# Side-chain swaps in a minibinder against YabP

The target was the sporulation protein YabP from Bacillota.

Target sequence: MADEHMPHKLCLNERRQLTMTGVTEVVSFDDTAVVLQTSLGTLIVQGKELQLKTLSLEGGQVEVDGSVSALAYEEPRQAAGWKRRLFG

Starting minibinder sequence: SIYRAKILSKKEEKEFISILREALELAEKNAENEDFRELAEIIGERLKYIENGIFSSLIRHYGISQIVYRAKKYPELRKYRDKLKKVVN

Backbone model:
């Protein structure tokens, strides 16, 4: 249906290629972690030598290439206003 | 090192665009090398989106990621990697 929610799907091939839809923003990126905002929550991708590619803005189609070791979703929650930490 | 998505000020957007244009010029000058030719195509496409008013994190971080990846092999790209890290953090 034509609504605000974009379908969110992902496929991981050989732990080296992660393709997905429904990505709305890139929250943060480096070669060991990619944090993406999706229509169904925040996705954290952990790995090594990660590359980020945008396949299409329509549908929020994104690819992460590299060596993927973990995928985790953070549940959406109300903004609480307490601080974010930066680690580098 | 982390490359974050933040809401950029107009000044930061101009700086980001300037860095991409410089990196594009470097990539075009070295386009006999396929790695630089491909990078030029990527950056050029990103700049076209930005010129049409599309300045989302999806557009910005694709370009950053591809510069960062190539900066591992090509030292002349490392200044752009470093400048981009400052702008988006």
């Amino acid at each position: 249906m034509a609504d605000e929610h974009m379908p969110h799907k992902l496929c991981l091939n050989e732990r080296r290629q992660l393709t997905m839809t429904g990505v709305t923003e890139v929250v943060s990126f480096d070669d060991t972690a990619v944090v993406l905002q999706t229509s169904l929550g925040t996705l954290i991708v952990q790995g090594k030598e990660l590359q980020l590619k945008t396949l299409s803005l329509e549908g929020g189609q994104v690819e992460v290439d590299g060596s993927v070791s973990a995928l985790a979703y953070e549940e959406p929650r109300q903004a609480a206003g307490w601080k974010r930490r930066l680690f580098g | 090192s982390i490359y974050r998505a933040k809401i950029l000020s107009k000044k930061e957007e101009k700086e980001f665009i300037s860095i991409l244009r410089e990196a594009l010029e470097l990539a075009e000058k070295n386009a006999e090398n396929e790695d630089f030719r491909e990078l030029a195509e990527i950056i050029g496409e990103r700049l076209k989106y930005i010129e049409n008013g599309i300045f989302s994190s999806l557009i910005r971080h694709y370009g950053i990621s591809q510069i960062v990846y190539r900066a591992k092999k090509y030292p002349e790209l490392r200044k752009y990697r470093d400048k981009l890290k400052k702008v988006v953090n």

All structures and all gains or losses in binding were computed, and none was checked by experiment.

## Helix 3 and the strand it faces

The first variant put glutamine in place of the binder's Glu12 and phenylalanine in place of Tyr62. Predicted affinity fell, and the starting design remained the baseline. Glu12, in helix 1, had no lasting contact with YabP, whereas Tyr62, in helix 3, lay against target Lys53 and Thr54. The variant could not be placed reliably, and the loss could not be assigned to either swap.

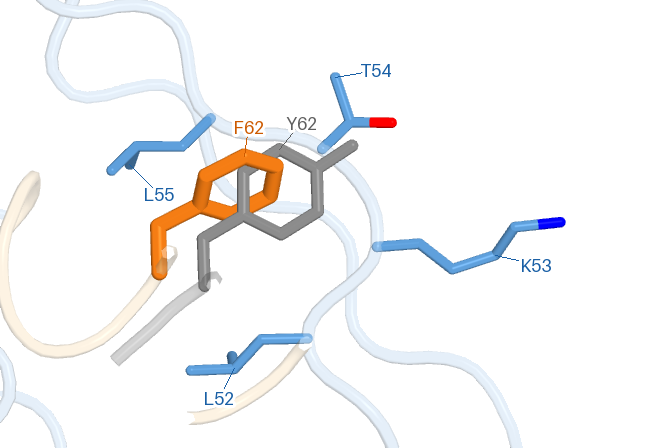
Phenylalanine (orange) in place of Tyr62 (gray), with target Leu52, Lys53, Thr54 and Leu55 in blue. The close-ups each come from a single predicted structure, whose polar contacts are dashed; a bond that most other predictions lack is treated as absent in the text.

With isoleucine in place of Tyr62, the design came out ahead in the prediction and became the baseline. Ile62 kept the contacts with target Lys53 and Thr54 and also reached Leu52, although binder Leu58 lost a backbone hydrogen bond to target Thr54. The added nonpolar packing may have outweighed that loss.

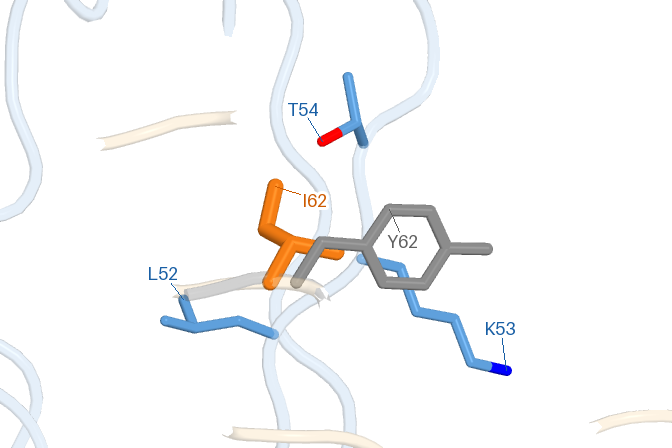
Isoleucine in place of Tyr62, beside target Leu52, Lys53 and Thr54.

Glutamine in place of Ile62 lowered predicted affinity. No dependable pose emerged to show what became of the packing against target Leu52, Lys53 and Thr54. A polar amide was probably a poor match for the hydrocarbon portions of these residues, and isoleucine stayed.

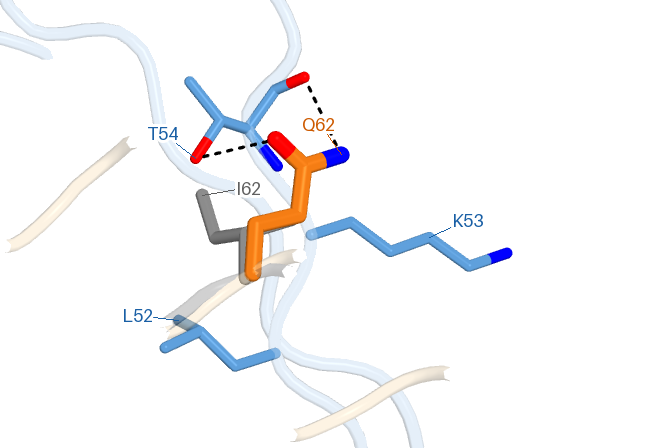
Glutamine in place of Ile62, beside target Leu52, Lys53 and Thr54.

Threonine in place of the binder's Ile54, together with leucine in place of Gln66, came out far behind in the prediction. Ile54, in a loop, had only grazed target Leu57, but Gln66 in helix 3 had formed hydrogen bonds to target Gln51 and the backbone of Leu52. A leucine side chain cannot make such bonds, which offered a plausible cause, though the pose was uncertain and the swaps were not separated.

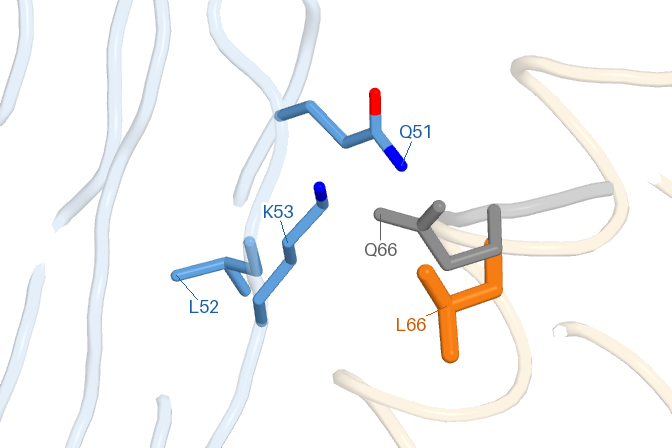
Leucine in place of Gln66, near target Gln51, Leu52 and Lys53.

When phenylalanine stood in place of Ile62, predicted affinity fell. The isoleucine's fit against target Leu52, Lys53 and Thr54 gave way to an unresolved binding mode. In this version of the helix, the larger ring may have been harder to seat.

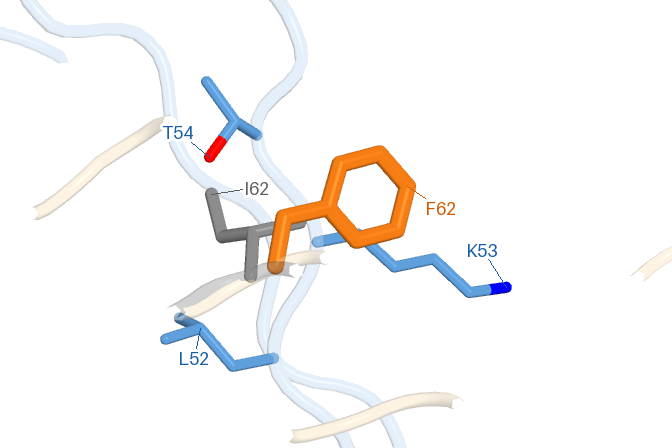
Phenylalanine in place of Ile62, beside target Leu52, Lys53 and Thr54.

## The amino terminus and the middle of the interface

Glutamate in place of the binder's Ser1 came out behind in the prediction. Old and new residues alike only brushed target Phe29 and Asp30, so the contacts did not explain the result. Repulsion from Asp30 was one possibility.

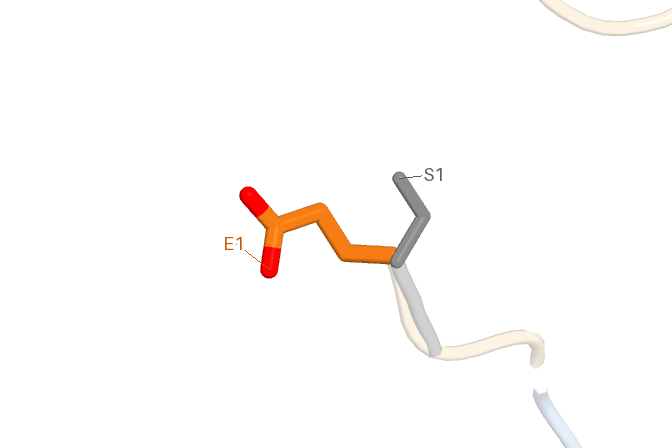
Glutamate in place of Ser1, with no target residue near enough to be drawn.

The next variant carried glycine in place of Ser1 and leucine in place of Ile62, and predicted affinity fell sharply. It had no reliable pose. Ser1 had been marginal to the interface, so suspicion rested on position 62, where leucine's different branching might have spoiled the fit against target Leu52, Lys53 and Thr54. The glycine could not be ruled out, however.

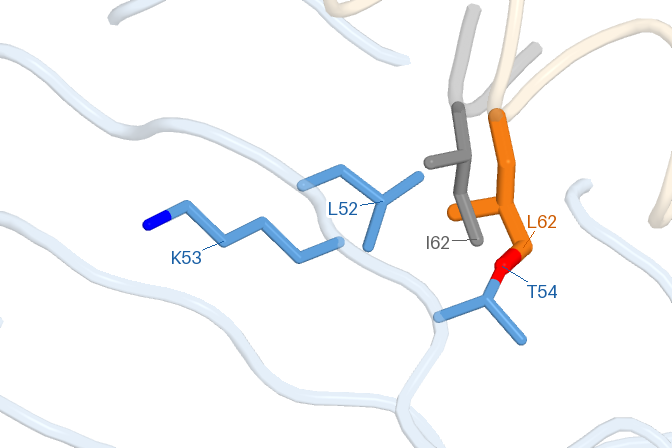
Leucine in place of Ile62, beside target Leu52, Lys53 and Thr54.

Tyrosine in place of Arg46 and glycine in place of Ser65 left the binder far behind in the prediction. Arg46, in helix 2, had been hydrogen-bonded to target Thr54. Ser65, in helix 3, had nestled against target Phe29 and Leu52 and bonded to the latter's backbone. Glycine has no side chain for that role and tends to weaken helices, but the variant's placement was uncertain and either swap could have contributed.

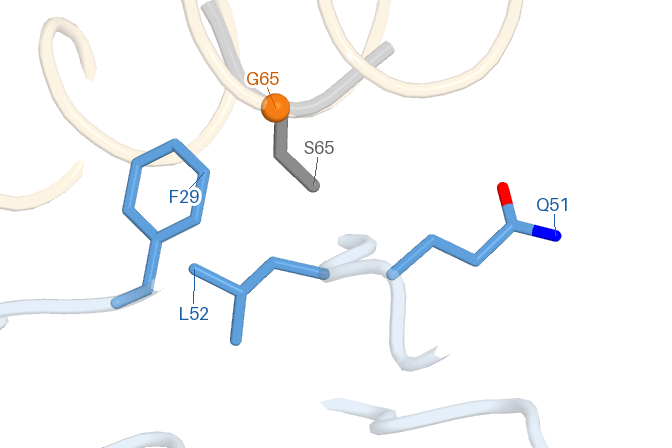
Glycine in place of Ser65, laid onto the earlier design's pose, with target Phe29, Gln51 and Leu52.

## The surface from target Val26 to Leu55

With methionine in place of both Tyr3 and His61 of the binder, predicted affinity was about unchanged, and the baseline was kept. Met3, in the amino-terminal loop, preserved the main-chain hydrogen bond with target Phe29 and still rested on that residue. Met61, in helix 3, covered target Val26 and Phe29 as the histidine had.

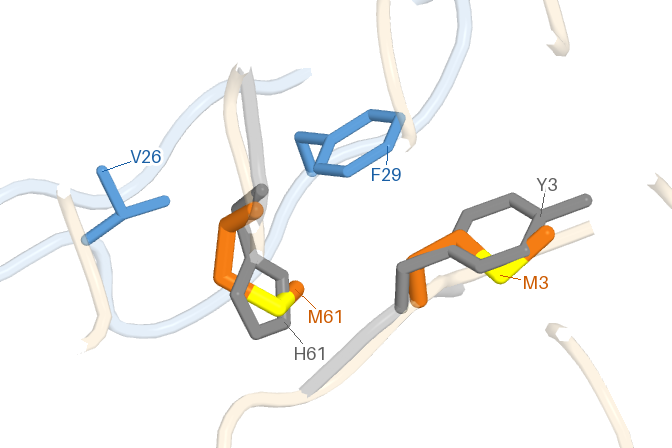
Methionines in place of Tyr3 and His61, with target Val26 and Phe29.

Methionine in place of His61, this time alone, raised predicted affinity and gave a new baseline. Its partners were still target Val26 and Phe29, but the neighbouring binder Ile62 now also touched target Val26 and Val62. A flexible, nonpolar side chain probably suited this hydrophobic patch better than a polar imidazole. The comparison also implied that methionine at position 3 had cancelled the benefit, perhaps because tyrosine's ring was the better partner for target Phe29.

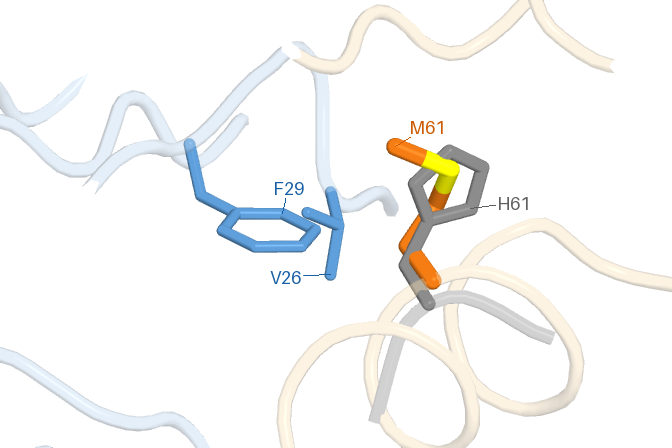
Methionine in place of His61, with target Val26 and Phe29.

Phenylalanine in place of Ile62, combined with arginine in place of Gln66, produced a large fall in predicted affinity. Phe62 met the same target residues as the isoleucine: Val26, Leu52, Lys53, Thr54 and Val62. Arg66 kept the hydrogen bond to target Gln51 and lay along Lys53, but lacked the bond to the Leu52 backbone. That missing bond may have mattered, although the contacts hardly accounted for so large a drop.

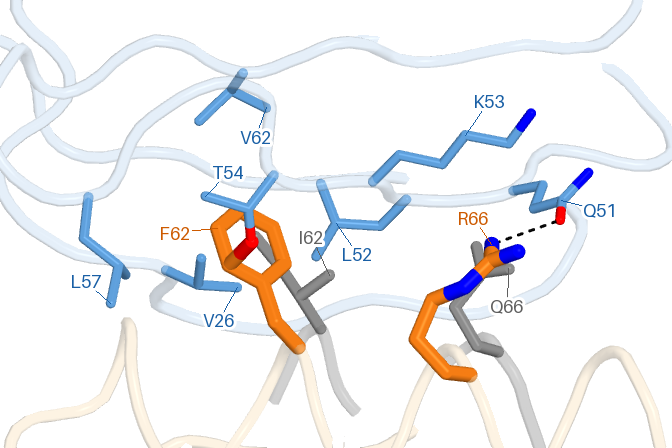
Phenylalanine in place of Ile62 and arginine in place of Gln66, with target Val26, Gln51 to Thr54, Leu57 and Val62.

The binder next received phenylalanine in place of Ile62 and leucine in place of Gly63. It came out far ahead in the prediction and became the baseline. Phe62 lay across target Leu52, Lys53, Thr54 and Leu55, giving up the isoleucine's contacts with target Val26 and Val62. Binder Leu58 also reached target Leu55, binder Arg46 moved its hydrogen bond from target Thr54 to the Leu55 backbone, and binder Ser57 let go of target Val26.

Leu63 itself made no lasting contact with YabP. Since leucine favors a helix far more than glycine does, it may have steadied helix 3 and helped seat the ring. This would fit the poor showing of every variant that had Phe62 beside Gly63, but Leu63 was never tested alone, so the gain belonged to the pair.

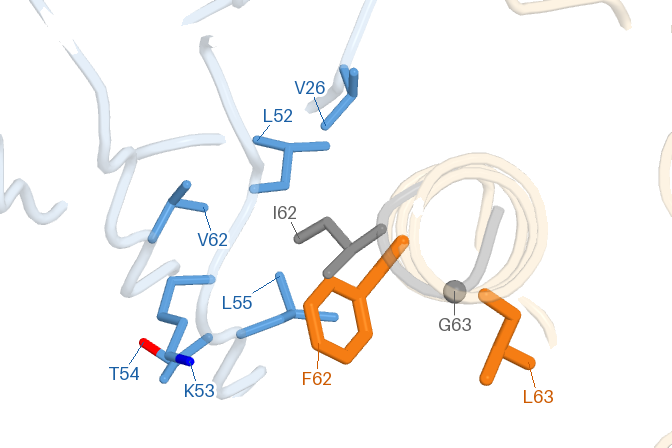
Phenylalanine in place of Ile62 and leucine in place of Gly63, with target Val26, Leu52 to Leu55 and Val62.

On this baseline, arginine in place of Gln66 left predicted affinity essentially level and was not adopted. Arg66 retained the glutamine's hydrogen bond to the target Leu52 backbone, added one to Gln51 and lay against Lys53. Binder Ser65 also bonded to that backbone, and target Ser28 gained a contact with binder Met61 while losing one with binder Arg4. Evidently the extra contacts brought no net benefit.

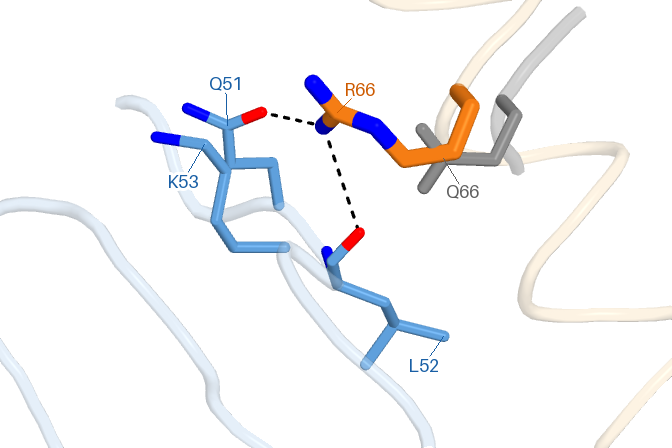
Arginine in place of Gln66, with target Gln51, Leu52 and Lys53.

## The amino-terminal loop and helices 2 and 3

Arginine in place of the binder's Ile7 came out about even in the prediction, and the baseline stood. Neither side chain engaged the target steadily, which probably explained why this loop position tolerated a charge.

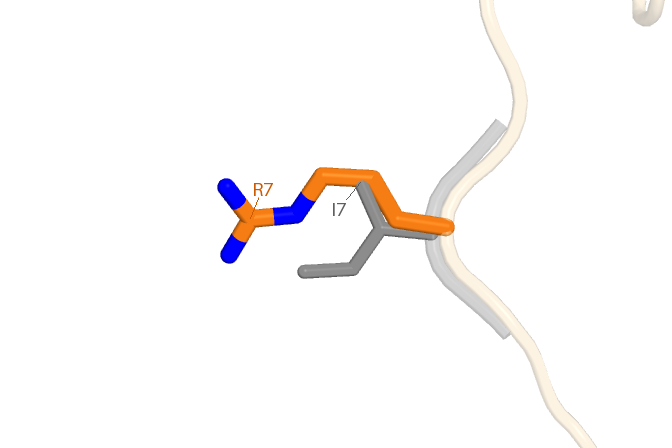
Arginine in place of Ile7, with no target residue near enough to be drawn.

For histidine in place of Tyr3 with leucine in place of Gln66, predicted affinity fell steeply. His3 kept both the main-chain bond and the packing with target Phe29. Leu66 lost the hydrogen bond to the target Leu52 backbone and only skimmed Gln51, although binder Ser65 gained a bond to that backbone. Both variants containing Leu66 had thus fared very poorly, suggesting a need for a hydrogen-bond donor there, but each had carried another swap.

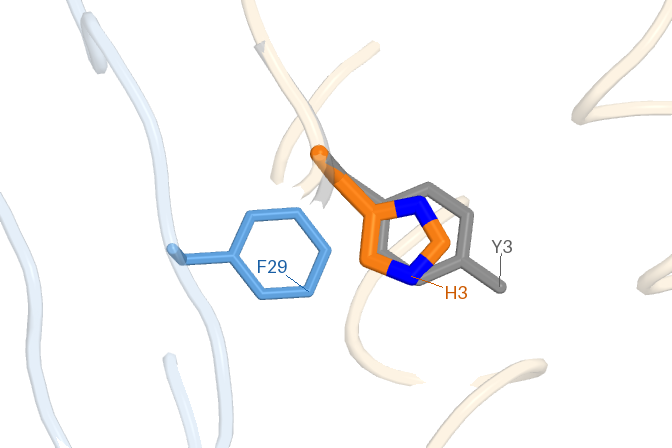
Histidine in place of Tyr3, with target Phe29.

A variant with aspartate in place of Ile2 and tyrosine in place of Lys72 came out behind in the prediction. Ile2 had rested on target Asp30, and the aspartate brought a like charge to the same spot. In helix 3, Tyr72 lost the lysine's salt bridge to target Asp31. Binder Ser1 picked up contacts with target Ser28 and Phe29, while binder Ser65 stopped packing against target Leu52. Both swaps appeared ill suited to this acidic stretch, and their shares of the loss were unknown.

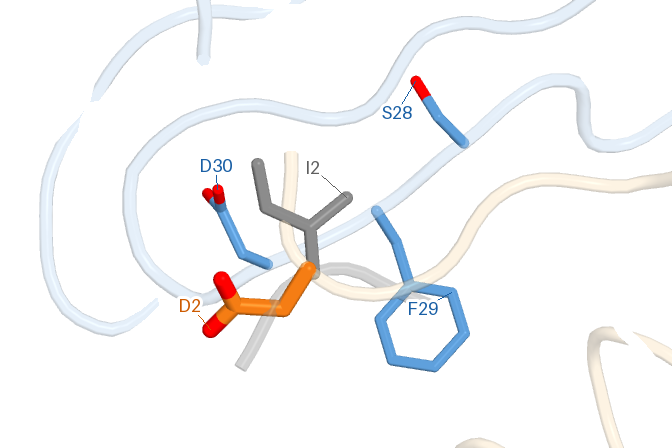
Aspartate in place of Ile2, with target Ser28, Phe29 and Asp30.

Proline in place of Tyr3 and glycine in place of Leu58 brought a large drop in predicted affinity, and the binder shifted on the target. Proline, which has no backbone NH, lost the pairing with target Phe29 and instead made a backbone hydrogen bond to target Gln37. Binder Ala5 slipped from its pairing with target Val27 to bond with Glu25. In helix 3, Leu58 had packed against target Glu25, Leu55 and Leu57, whereas glycine scarcely reached Val26 and Leu55. The variant apparently disturbed both the strand pairing and a hydrophobic anchor.

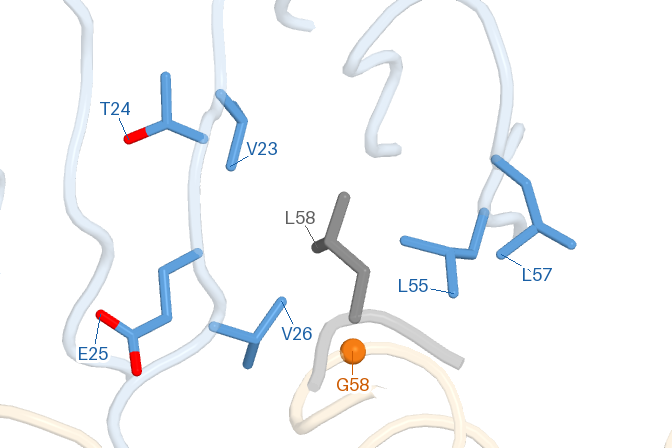
Glycine in place of Leu58, with target Val23 to Val26, Leu55 and Leu57.

Phenylalanine in place of Tyr49 made no appreciable difference to predicted affinity, and tyrosine was kept. This helix 2 residue had touched target Leu57, and the phenylalanine no longer did so steadily. The contact therefore seemed to contribute little.

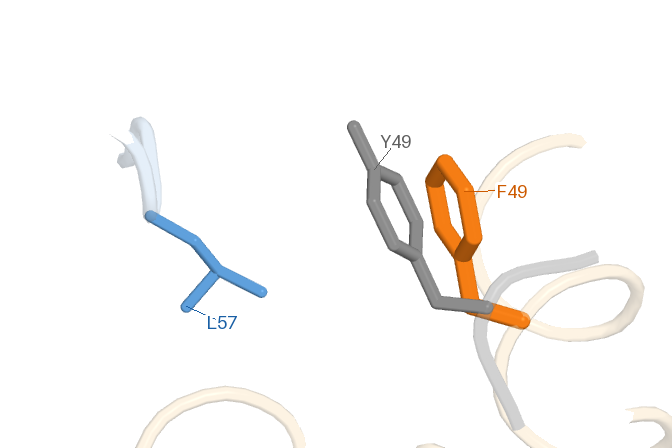
Phenylalanine in place of Tyr49, with target Leu57.

With methionine in place of Arg46 and arginine in place of Gln66, predicted affinity rose, and the variant became the baseline. Met46 gave up the hydrogen bond to the target Leu55 backbone and only grazed that residue. Arg66 again bonded to target Gln51 and the Leu52 backbone while lying along Lys53. Binder Ser57 and Ser65 regained hydrogen bonds to the target backbone at Val26 and Leu52, respectively, and binder Arg4 left target Ser28. Because Arg66 alone had been neutral, the gain seemed to require Met46, either by itself or in concert with Arg66. The methionine's own slight contact did not explain why.

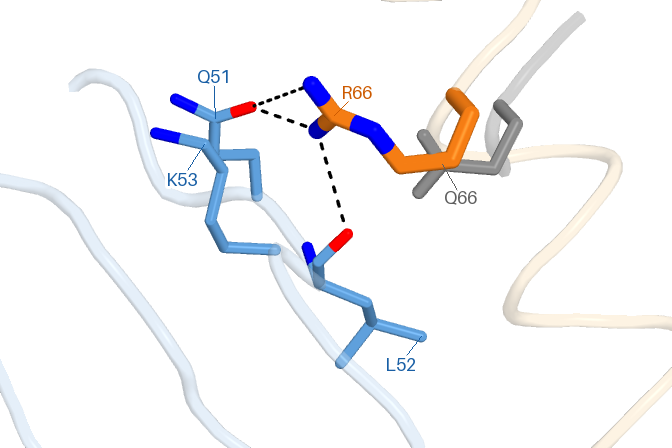
Arginine in place of Gln66, with target Gln51, Leu52 and Lys53.

## What the predictions favor on YabP

That variant was the best overall. It carried Met46, Met61, Phe62, Leu63 and Arg66, had a confidently modelled interface, and came out far ahead of the starting design in the prediction.

Final sequence: SIYRAKILSKKEEKEFISILREALELAEKNAENEDFRELAEIIGEMLKYIENGIFSSLIRMFLISRIVYRAKKYPELRKYRDKLKKVVN

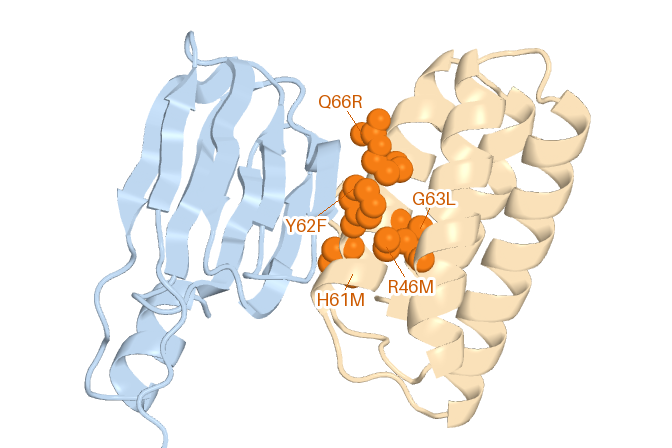
The final complex, with YabP in pale blue, the binder in pale orange and the side chains that differ from the start as orange spheres.

The predictions favored a binder that paired its backbone with one target strand and laid a helix over the adjoining hydrophobic surface. Binder Tyr3 and Ala5 supplied the pairing, with target Phe29 and Val27. In helix 3, nonpolar side chains were preferred: Leu58 and Ile59 by target Leu57, methionine at 61 over target Val26 and Phe29, and a hydrophobic residue at 62 along target Leu52 to Leu55. Isoleucine served at 62 beside Gly63, while phenylalanine came out ahead only together with Leu63.

Farther along the helix, the favored designs kept a small hydrogen-bonding serine at 65, a longer donor such as glutamine or arginine at 66 facing target Gln51 and Leu52, and lysine at 72 opposite target Asp31. Methionine at binder position 46 was favored in company with Arg66, and positions 7 and 49 tolerated the swaps tried.

The predictions argued against acidic residues near target Asp30 and against glutamine at binder position 62. On the weaker evidence of paired swaps, they also disfavored proline at 3, glycine at 58 or 65, leucine at 62 or 66, and loss of the positive charge at 72.